Engineer: The target is a GreA/GreB family elongation factor from Betaproteobacteria, possibly just one domain. The site is largely helical, with small nonpolar and hydroxyl-bearing side chains among acidic ones. How does a binder cover such a surface while satisfying its polar groups?

Target sequence: MFDLHDVVLSTRDAAALSALVTDWPARDASEQAAADLLADALSGARVVSDRTVATDVVALGATVTYEELPAGRRRTVTVVHPARADASRARVSVFSPVARTLLGRRGGACVPATLPDRDIRELRIVSVERHGGGHDA

Starting 80-residue minibinder: MSFREVFDELIELFFREGSGNPEARELARRAFREARKAYRFAREARTPEERRRAAELFREEEEVLRALERRIREILRERQ

Predicted structure:
Amino acid sequence: MFDLHDVVLSTRDAAALSALVTDWPARDASEQAAADLLADALSGARVVSDRTVATDVVALGATVTYEELPAGRRRTVTVVHPARADASRARVSVFSPVARTLLGRRGGACVPATLPDRDIRELRIVSVERHGGGHDA
Amino acid sequence: MSFREVFDELIELFFREGSGNPEARELARRAFREARKAYRFAREARTPEERRRAAELFREEEEVLRALERRIREILRERQ
């Protein structure tokens, strides 16, 4: 019924992420596992030309506003390279559970989530600002 | 051609032409696993013996990657 890999990425973003998952020196077992999961997701992604990819697709550098369901709490984060992660600025590593859940999905999507906080069942993407055409948050 | 160059060519071919093919996806998944294993082992090597073993691993894994690339190209020709 569902494709195991509903992630859609531009050629440029897929290349950048593939270099990251092979080159980034994992700092602990948790980050190693996250990199393995992202690599697996990349092998299943639908990759399209840079011109074809929708502007509201979550990618590296995107600022995403989403709701944690069922509670409805709204959050805004920017998906970044692990070296640029900064909780005080809401910059979350692309390896994070939230970023992995949202990567390659579009504004308006509701995505089942497996997060450390088990009260969160789904993430609903409210808006996406891409880095190439983005707006300050 | 270095291990990195072989891997990059394989993955670029896969993203460009093979991402919609289930068999090609499985081969790409294996390629990611082999590359990650090789780089992790090389980064963790500390003794001269471990460093020699890492060099051997890169040579072995390069051969694996070339075989995977050939198989992906075969799959893509059969689908044309």
């Amino acid at each position: 019924m569902f494709d195991l890999h509903d992630v859609v990425l531009s050629t440029r973003d897929a290349a950048a992420l593939s270099a990251l998952v092979t080159d980034w020196p994992a700092r602990d077992a948790s980050e190693q596992a996250a990199a393995d999961l992202l690599a697996d997701a990349l092998s299943g992604a639908r990759v399209v030309s840079d011109r074809t990819v929708a502007t509201d697709v979550v990618a590296l550098g995107a600022t995403v506003t989403y709701e944690e369901l069922p509670a409805g709490r709204r959050r805004t984060v920017t998906v970044v390279h692990p070296a640029r992660a900064d909780a005080s600025r809401a910059r979350v590593s692309v390896f994070s559970p939230v970023a992995r859940t949202l990567l390659g999905r579009r504004g308006g999507a509701c995505v089942p989530a497996t997060l450390p906080d088990r009260d969160i069942r789904e993430l609903r993407i409210v808006s996406v600002e891409r880095h190439g055409g983005g707006h300050d948050a | 051609m270095s291990f990195r160059e072989v891997f990059d060519e394989l993955i670029e071919l896969f993203f460009r032409e093979g991402s919609g093919n289930p068999e090609a996806r499985e081969l790409a998944r294996r390629a990611f696993r082999e590359a990650r294993k090789a780089y992790r082992f090389a980064r963790e090597a500390r003794t001269p013996e471990e460093r020699r073993r890492a060099a051997e691993l890169f040579r072995e894994e390069e051969e694996v990657l070339r075989a995977l690339e050939r198989r992906i190209r075969e799959i893509l020709r059969e689908r044309q």

Analyst: Its first two helices face the site with a mix of phenylalanines and arginines. Every structure and binding effect here is a model's plausible estimate, not a measurement. Each step makes replacements in the binder and is compared with the reference, the best design so far.

Engineer: What do R4N and R36H do? R4 hydrogen-bonds to target T22 and forms a salt bridge with D23. R36 lies against target V21 and A35, hydrogen-bonds to Q32 and the V21 backbone, and pairs with D36.

Analyst: The variant is predicted to bind far worse, with no reliable pose. Both new side chains are shorter and mostly uncharged, which probably costs the salt bridges.

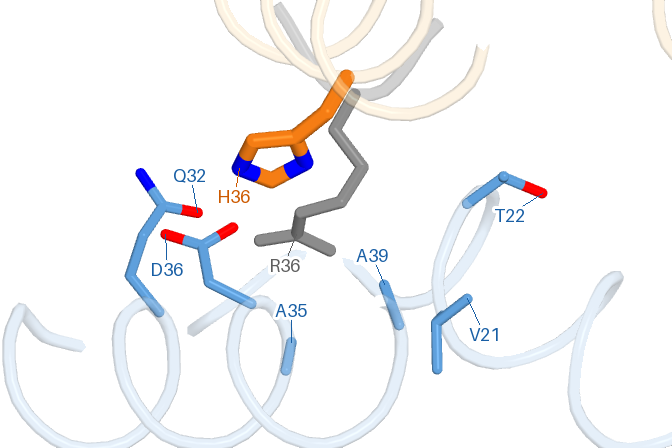
R36H on the earlier pose near target V21, Q32 and D36, with the old side chain gray, the new one orange and target residues blue. In every panel, a dashed line is a polar contact in that particular model; some don't hold up in repeat predictions, and the text doesn't count them.

Engineer: And R29M, F32A and R40Q? R29 bonds to target D40 and S43, F32 covers target S18, V21, T22, A39 and L42, and R40 hydrogen-bonds to target Q32.

Analyst: Predicted affinity falls sharply, and the binder has no dependable placement. Losing a broad aromatic contact and two charges could each contribute.

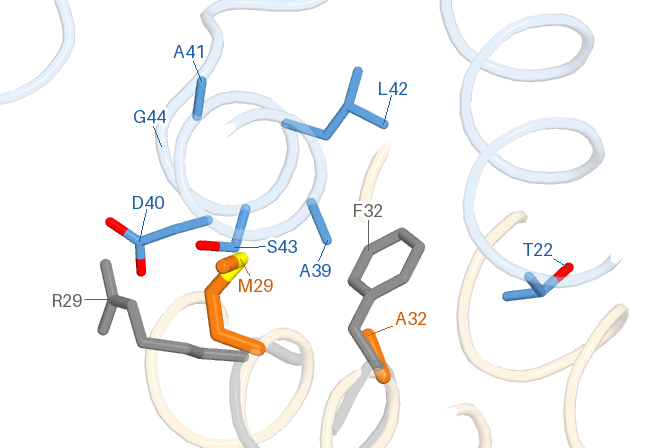
F32A and R29M on the earlier pose, near target T22, A39, D40, L42 and S43.

Engineer: What about R4G with R36I, at the arginines that reach target D23 and D36?

Analyst: That pair is far inferior by the score, and its position is uncertain. Neither side chain can form a salt bridge, and glycine may also loosen the first helix.

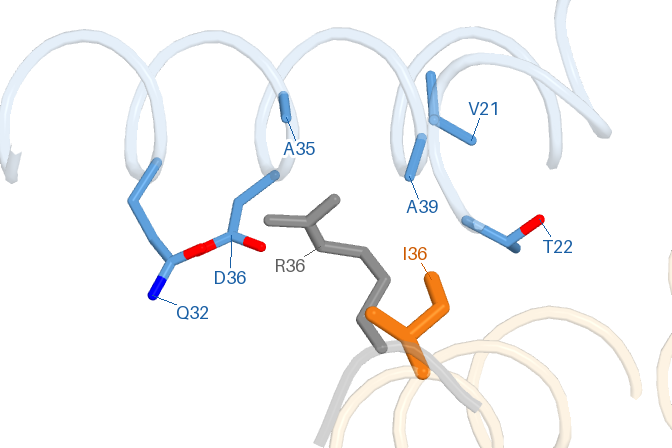
R36I on the earlier pose, near target V21, Q32 and D36.

Engineer: Suppose R4A comes with R25K. R4 meets target T22 and D23, while R25 rests on S43 and G44.

Analyst: This is a much poorer predicted binder, without a trustworthy pose. Lysine keeps its position positive, so I suspect the loss of R4, though neither replacement is isolated.

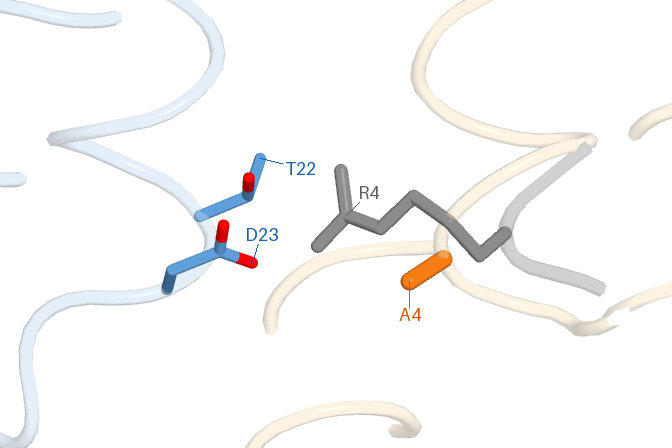
R4A on the earlier pose, beside target T22 and D23.

Engineer: Next come L10A in the first helix and I75V in the third. Neither old residue has a lasting target contact.

Analyst: Together they are predicted to strengthen binding greatly, and both enter the reference. The new residues also stay off the target. Binder A35 and R36 now touch target T22, and R36 lies against D36, but R4 loses its salt bridge and R36 its hydrogen bonds to V21 and Q32. Smaller side chains may let the helices settle differently; the contacts alone don't explain the gain.

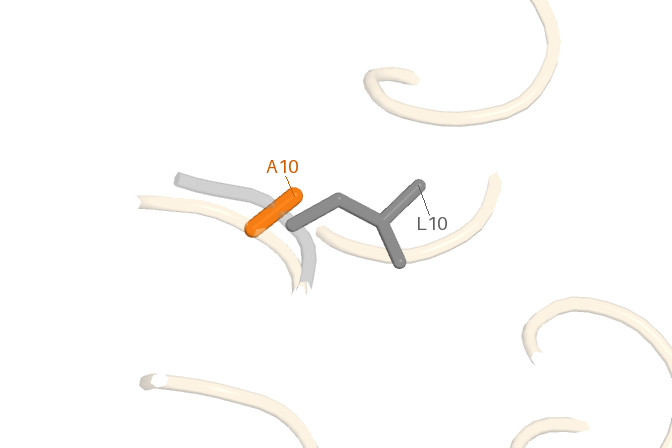
L10A, with no target residue close enough to draw.

Engineer: From there, what of I11R, F15P and R36H? I11 grazes target S18, and F15 sits on A14 and V47. R36 spans target V21, T22 and A35 and pairs with D36.

Analyst: Predicted affinity drops steeply, leaving no credible pose. Proline removes an aromatic contact and probably disturbs the helix, while histidine lacks arginine's reach.

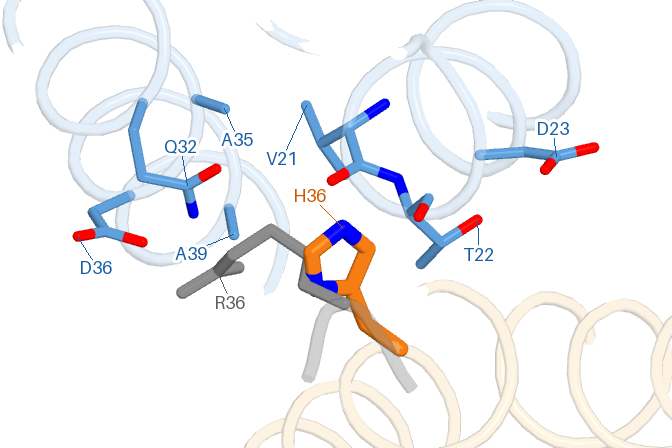
R36H on the earlier pose, near target V21, T22, A35 and D36.

Engineer: How about A24L, R30N and Y39L in the second helix? Only Y39 steadily touches the target, at T22 and D23.

Analyst: This design is predicted to bind far better and becomes the reference, carrying all three. L39 only brushes target T22, and L24 and N30 make no steady contact. R4 regains target D23, F15 reaches S18, and binder S19 hydrogen-bonds to the V47 backbone. Meanwhile R4 loses its bond to target T22, R29 its salt bridge to D40, and F32 its contact with S18. Removing the bulky tyrosine may allow a better seating, but the credit belongs to the set.

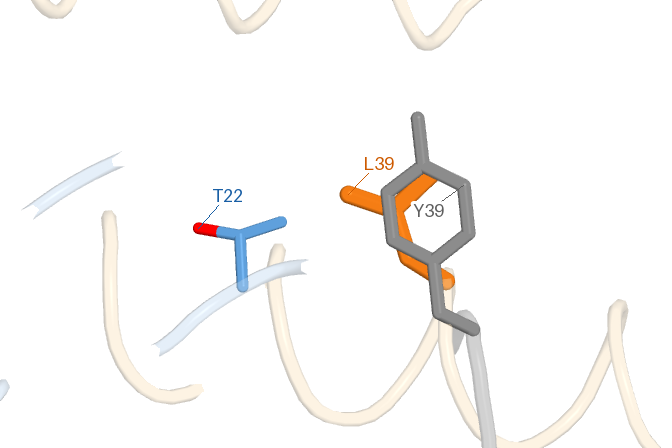
Y39L beside target T22, with the old binder laid onto the new pose.

Engineer: What happens with E50D, F58L and E63R, all in the third helix and without steady target contacts?

Analyst: Predicted binding is about unchanged, so the reference stays. The new residues remain off the interface, which probably explains the tolerance.

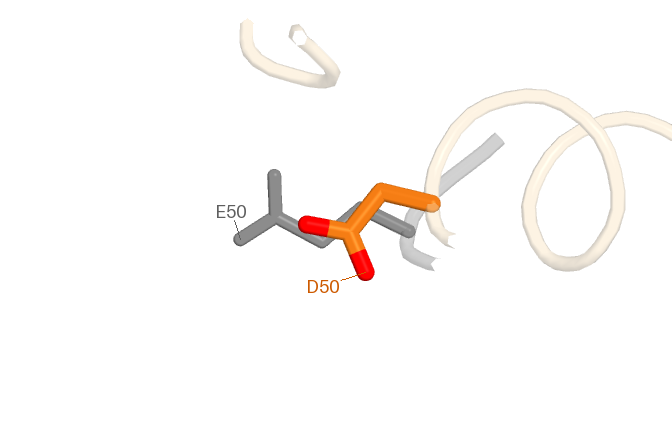
E50D, with no target residue within drawing range.

Engineer: Then take F7V and R36F. F7 rests on target T22. R36 now hydrogen-bonds to target S18 and T22 and lies along V21 and A39.

Analyst: They are predicted to weaken binding severely, and no pose is convincing. Phenylalanine cannot supply those hydrogen bonds, and valine may be too short to cover T22.

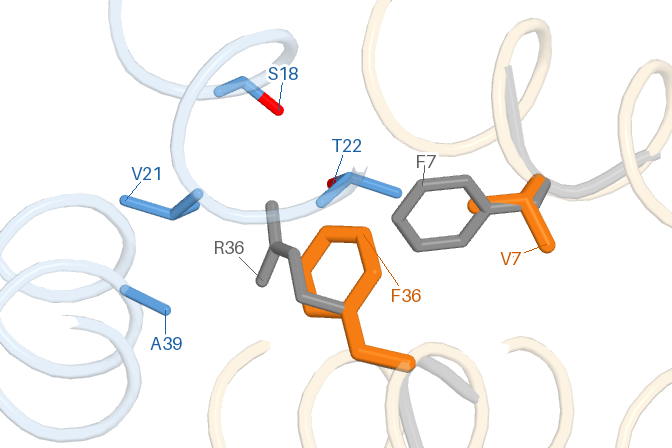
R36F and F7V on the earlier pose, near target S18, V21, T22 and A39.

Engineer: What about R4N, F7Y and R29K? R4 pairs with target D23, F7 touches T22, and R29 lies across D40 and S43.

Analyst: The result is a far poorer predicted binder, with uncertain placement. Two replacements are chemically mild, which casts suspicion on losing R4's charge, although tyrosine's hydroxyl or lysine's shape could also matter.

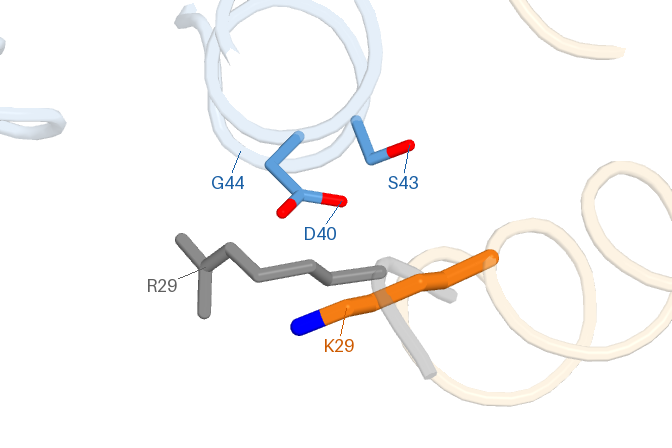
R29K near target D40, S43 and G44.

Engineer: And F14H, A28S and R36I? F14 leans on target S43, binder A28 skims it, and R36 bonds to target S18 and T22.

Analyst: By the score, this is greatly inferior. H14 hydrogen-bonds to the target S43 backbone and S28 still skims that residue, but I36 hardly reaches target V21, T22 and A39. The new bond apparently cannot offset the lost bonds and packing.

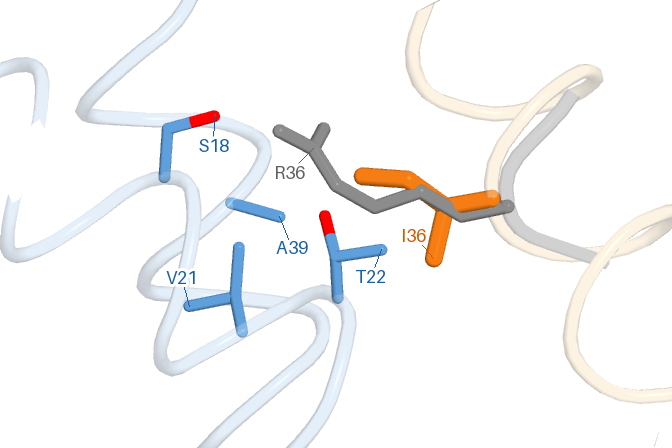
R36I facing target S18, V21, T22 and A39.

Engineer: How do F15M and R40K fare? F15 covers target A14, S18 and V47, while R40 touches target Q32 and pairs with D36.

Analyst: Predicted affinity falls a long way, with no firm pose. Hydrophobicity and charge are both preserved, so the flat shape of the ring or of arginine's guanidinium group may matter.

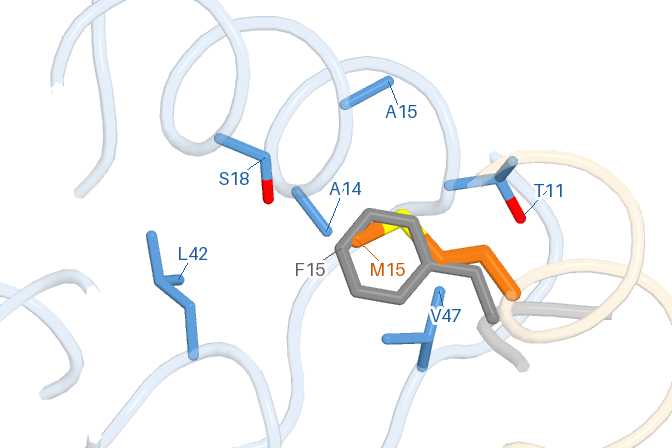
F15M near target A14, S18 and V47.

Engineer: Consider L39V with R40E. L39 lightly touches target T22, and R40 has that salt bridge to D36.

Analyst: The variant is predicted to bind much worse and cannot be placed reliably. Glutamate would likely repel target D36, and valine is less favorable in a helix than leucine.

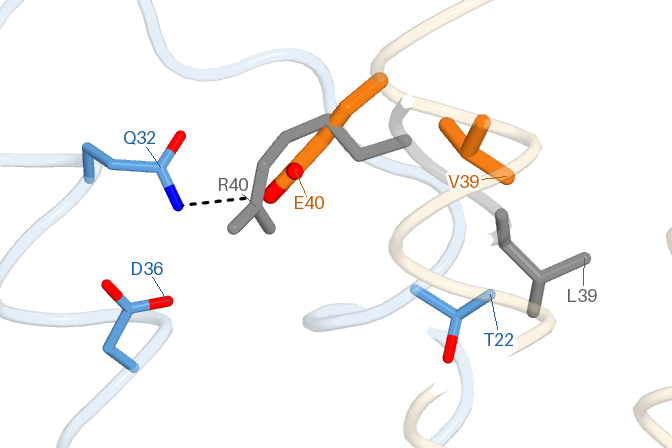
R40E and L39V near target T22, Q32 and D36.

Engineer: What of F32I and R36L? In this reference F32 only grazes target S43, while R36 bonds to S18 and T22 and packs along V21 and A39.

Analyst: These are predicted to weaken binding substantially. I32 packs against target S43 and L36 against V21 and T22. R4 also gains a hydrogen bond to target T22, and R29 a salt bridge to D40. Those additions seemingly don't make up for the arginine's hydrogen bonds, though losing the F32 ring could contribute.

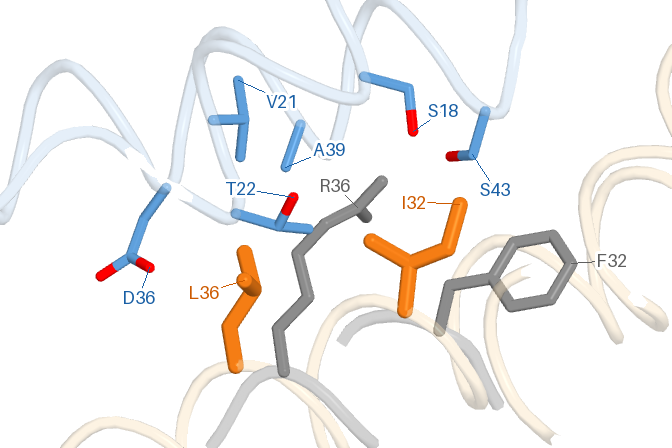
R36L and F32I near target S18, V21, T22, A39 and S43.

Engineer: And F15E with E62R? F15 sits on target A14, S18 and V47, and E62 has no lasting target contact.

Analyst: Predicted affinity is far lower, and the pose is unresolved. A carboxylate on that largely nonpolar patch is the likelier cause, since it would shed water without gaining a positive partner.

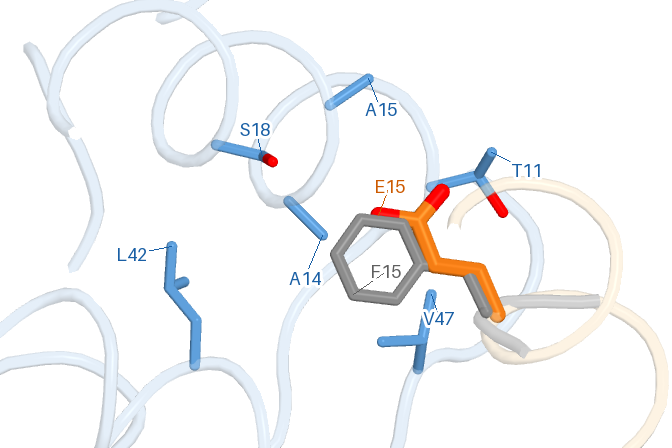
F15E on the earlier pose, near target A14, S18 and V47.

Engineer: What follows from F15W, S19M and R33Y? F15 covers that same patch, S19 in the binder's loop bonds to the target V47 backbone, and R33 pairs with target D40.

Analyst: This combination is much inferior by the score, with no dependable pose. Tryptophan may be too large, methionine lacks serine's hydroxyl, and tyrosine cannot keep the salt bridge.

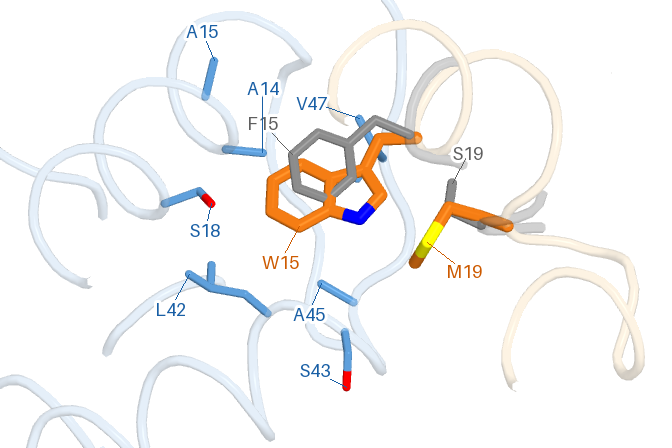
F15W and S19M near target A14, S18 and V47.

Engineer: How about R25E, A28I and R33Q? R25 hydrogen-bonds to the target G44 backbone, A28 skims target S43, and R33 pairs with D40.

Analyst: It is predicted to bind far worse, again without a reliable placement. The binder becomes more negative opposite an acidic surface, and isoleucine may crowd target S43.

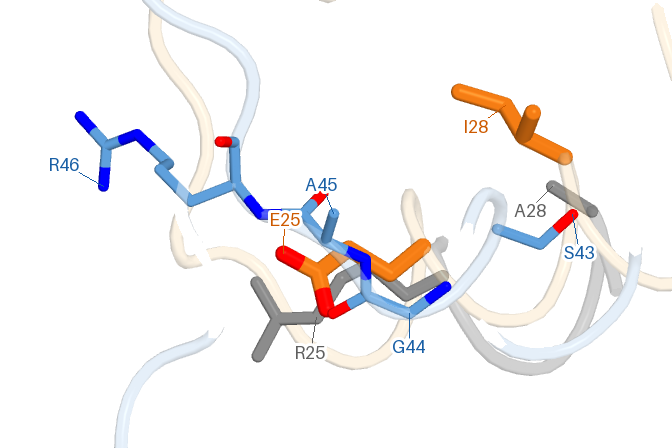
R25E and A28I on the earlier pose, near target S43 and G44.

Engineer: Which design is best overall?

Analyst: The one carrying L10A, A24L, R30N, Y39L and I75V. It is predicted to bind far better than the start, with a confidently modelled interface.

Final sequence: MSFREVFDEAIELFFREGSGNPELRELARNAFREARKALRFAREARTPEERRRAAELFREEEEVLRALERRIREVLRERQ

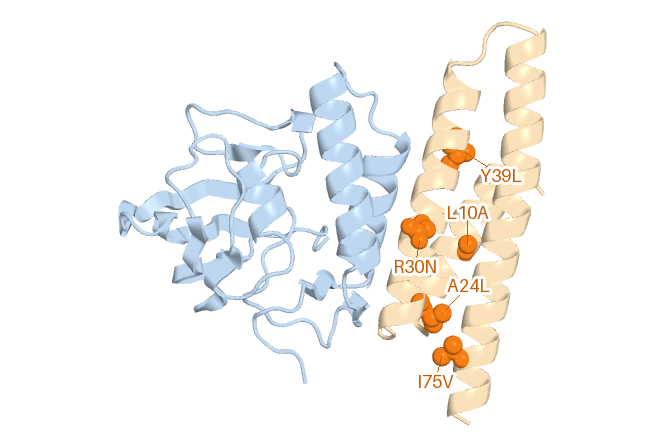
The final complex, with the target pale blue, the binder pale orange and side chains that differ from the start as orange spheres.

Engineer: So what does this target want from a binder?

Analyst: The predictions favor arginines facing its acids: binder R4 at target D23, R33 at D40 and R40 at D36. Binder R36 suits target S18, V21, T22 and A39, apparently because it combines a long packing chain with hydrogen-bond donors. They also favor phenylalanines on the small side chains: binder F7 on target T22, F14 on S43, and F15 on A14, S18 and V47. Binder S19 and R25 bond to the target backbone at V47 and G44, while R29 lies over D40 and S43.

They disfavor acidic residues on the binding face, and every variant replacing binder R4, F15 or R36 has much lower predicted affinity. The gains come from positions at the rim or off the interface, with the central side chains kept. Since replacements always come in groups, each single-position preference remains an inference.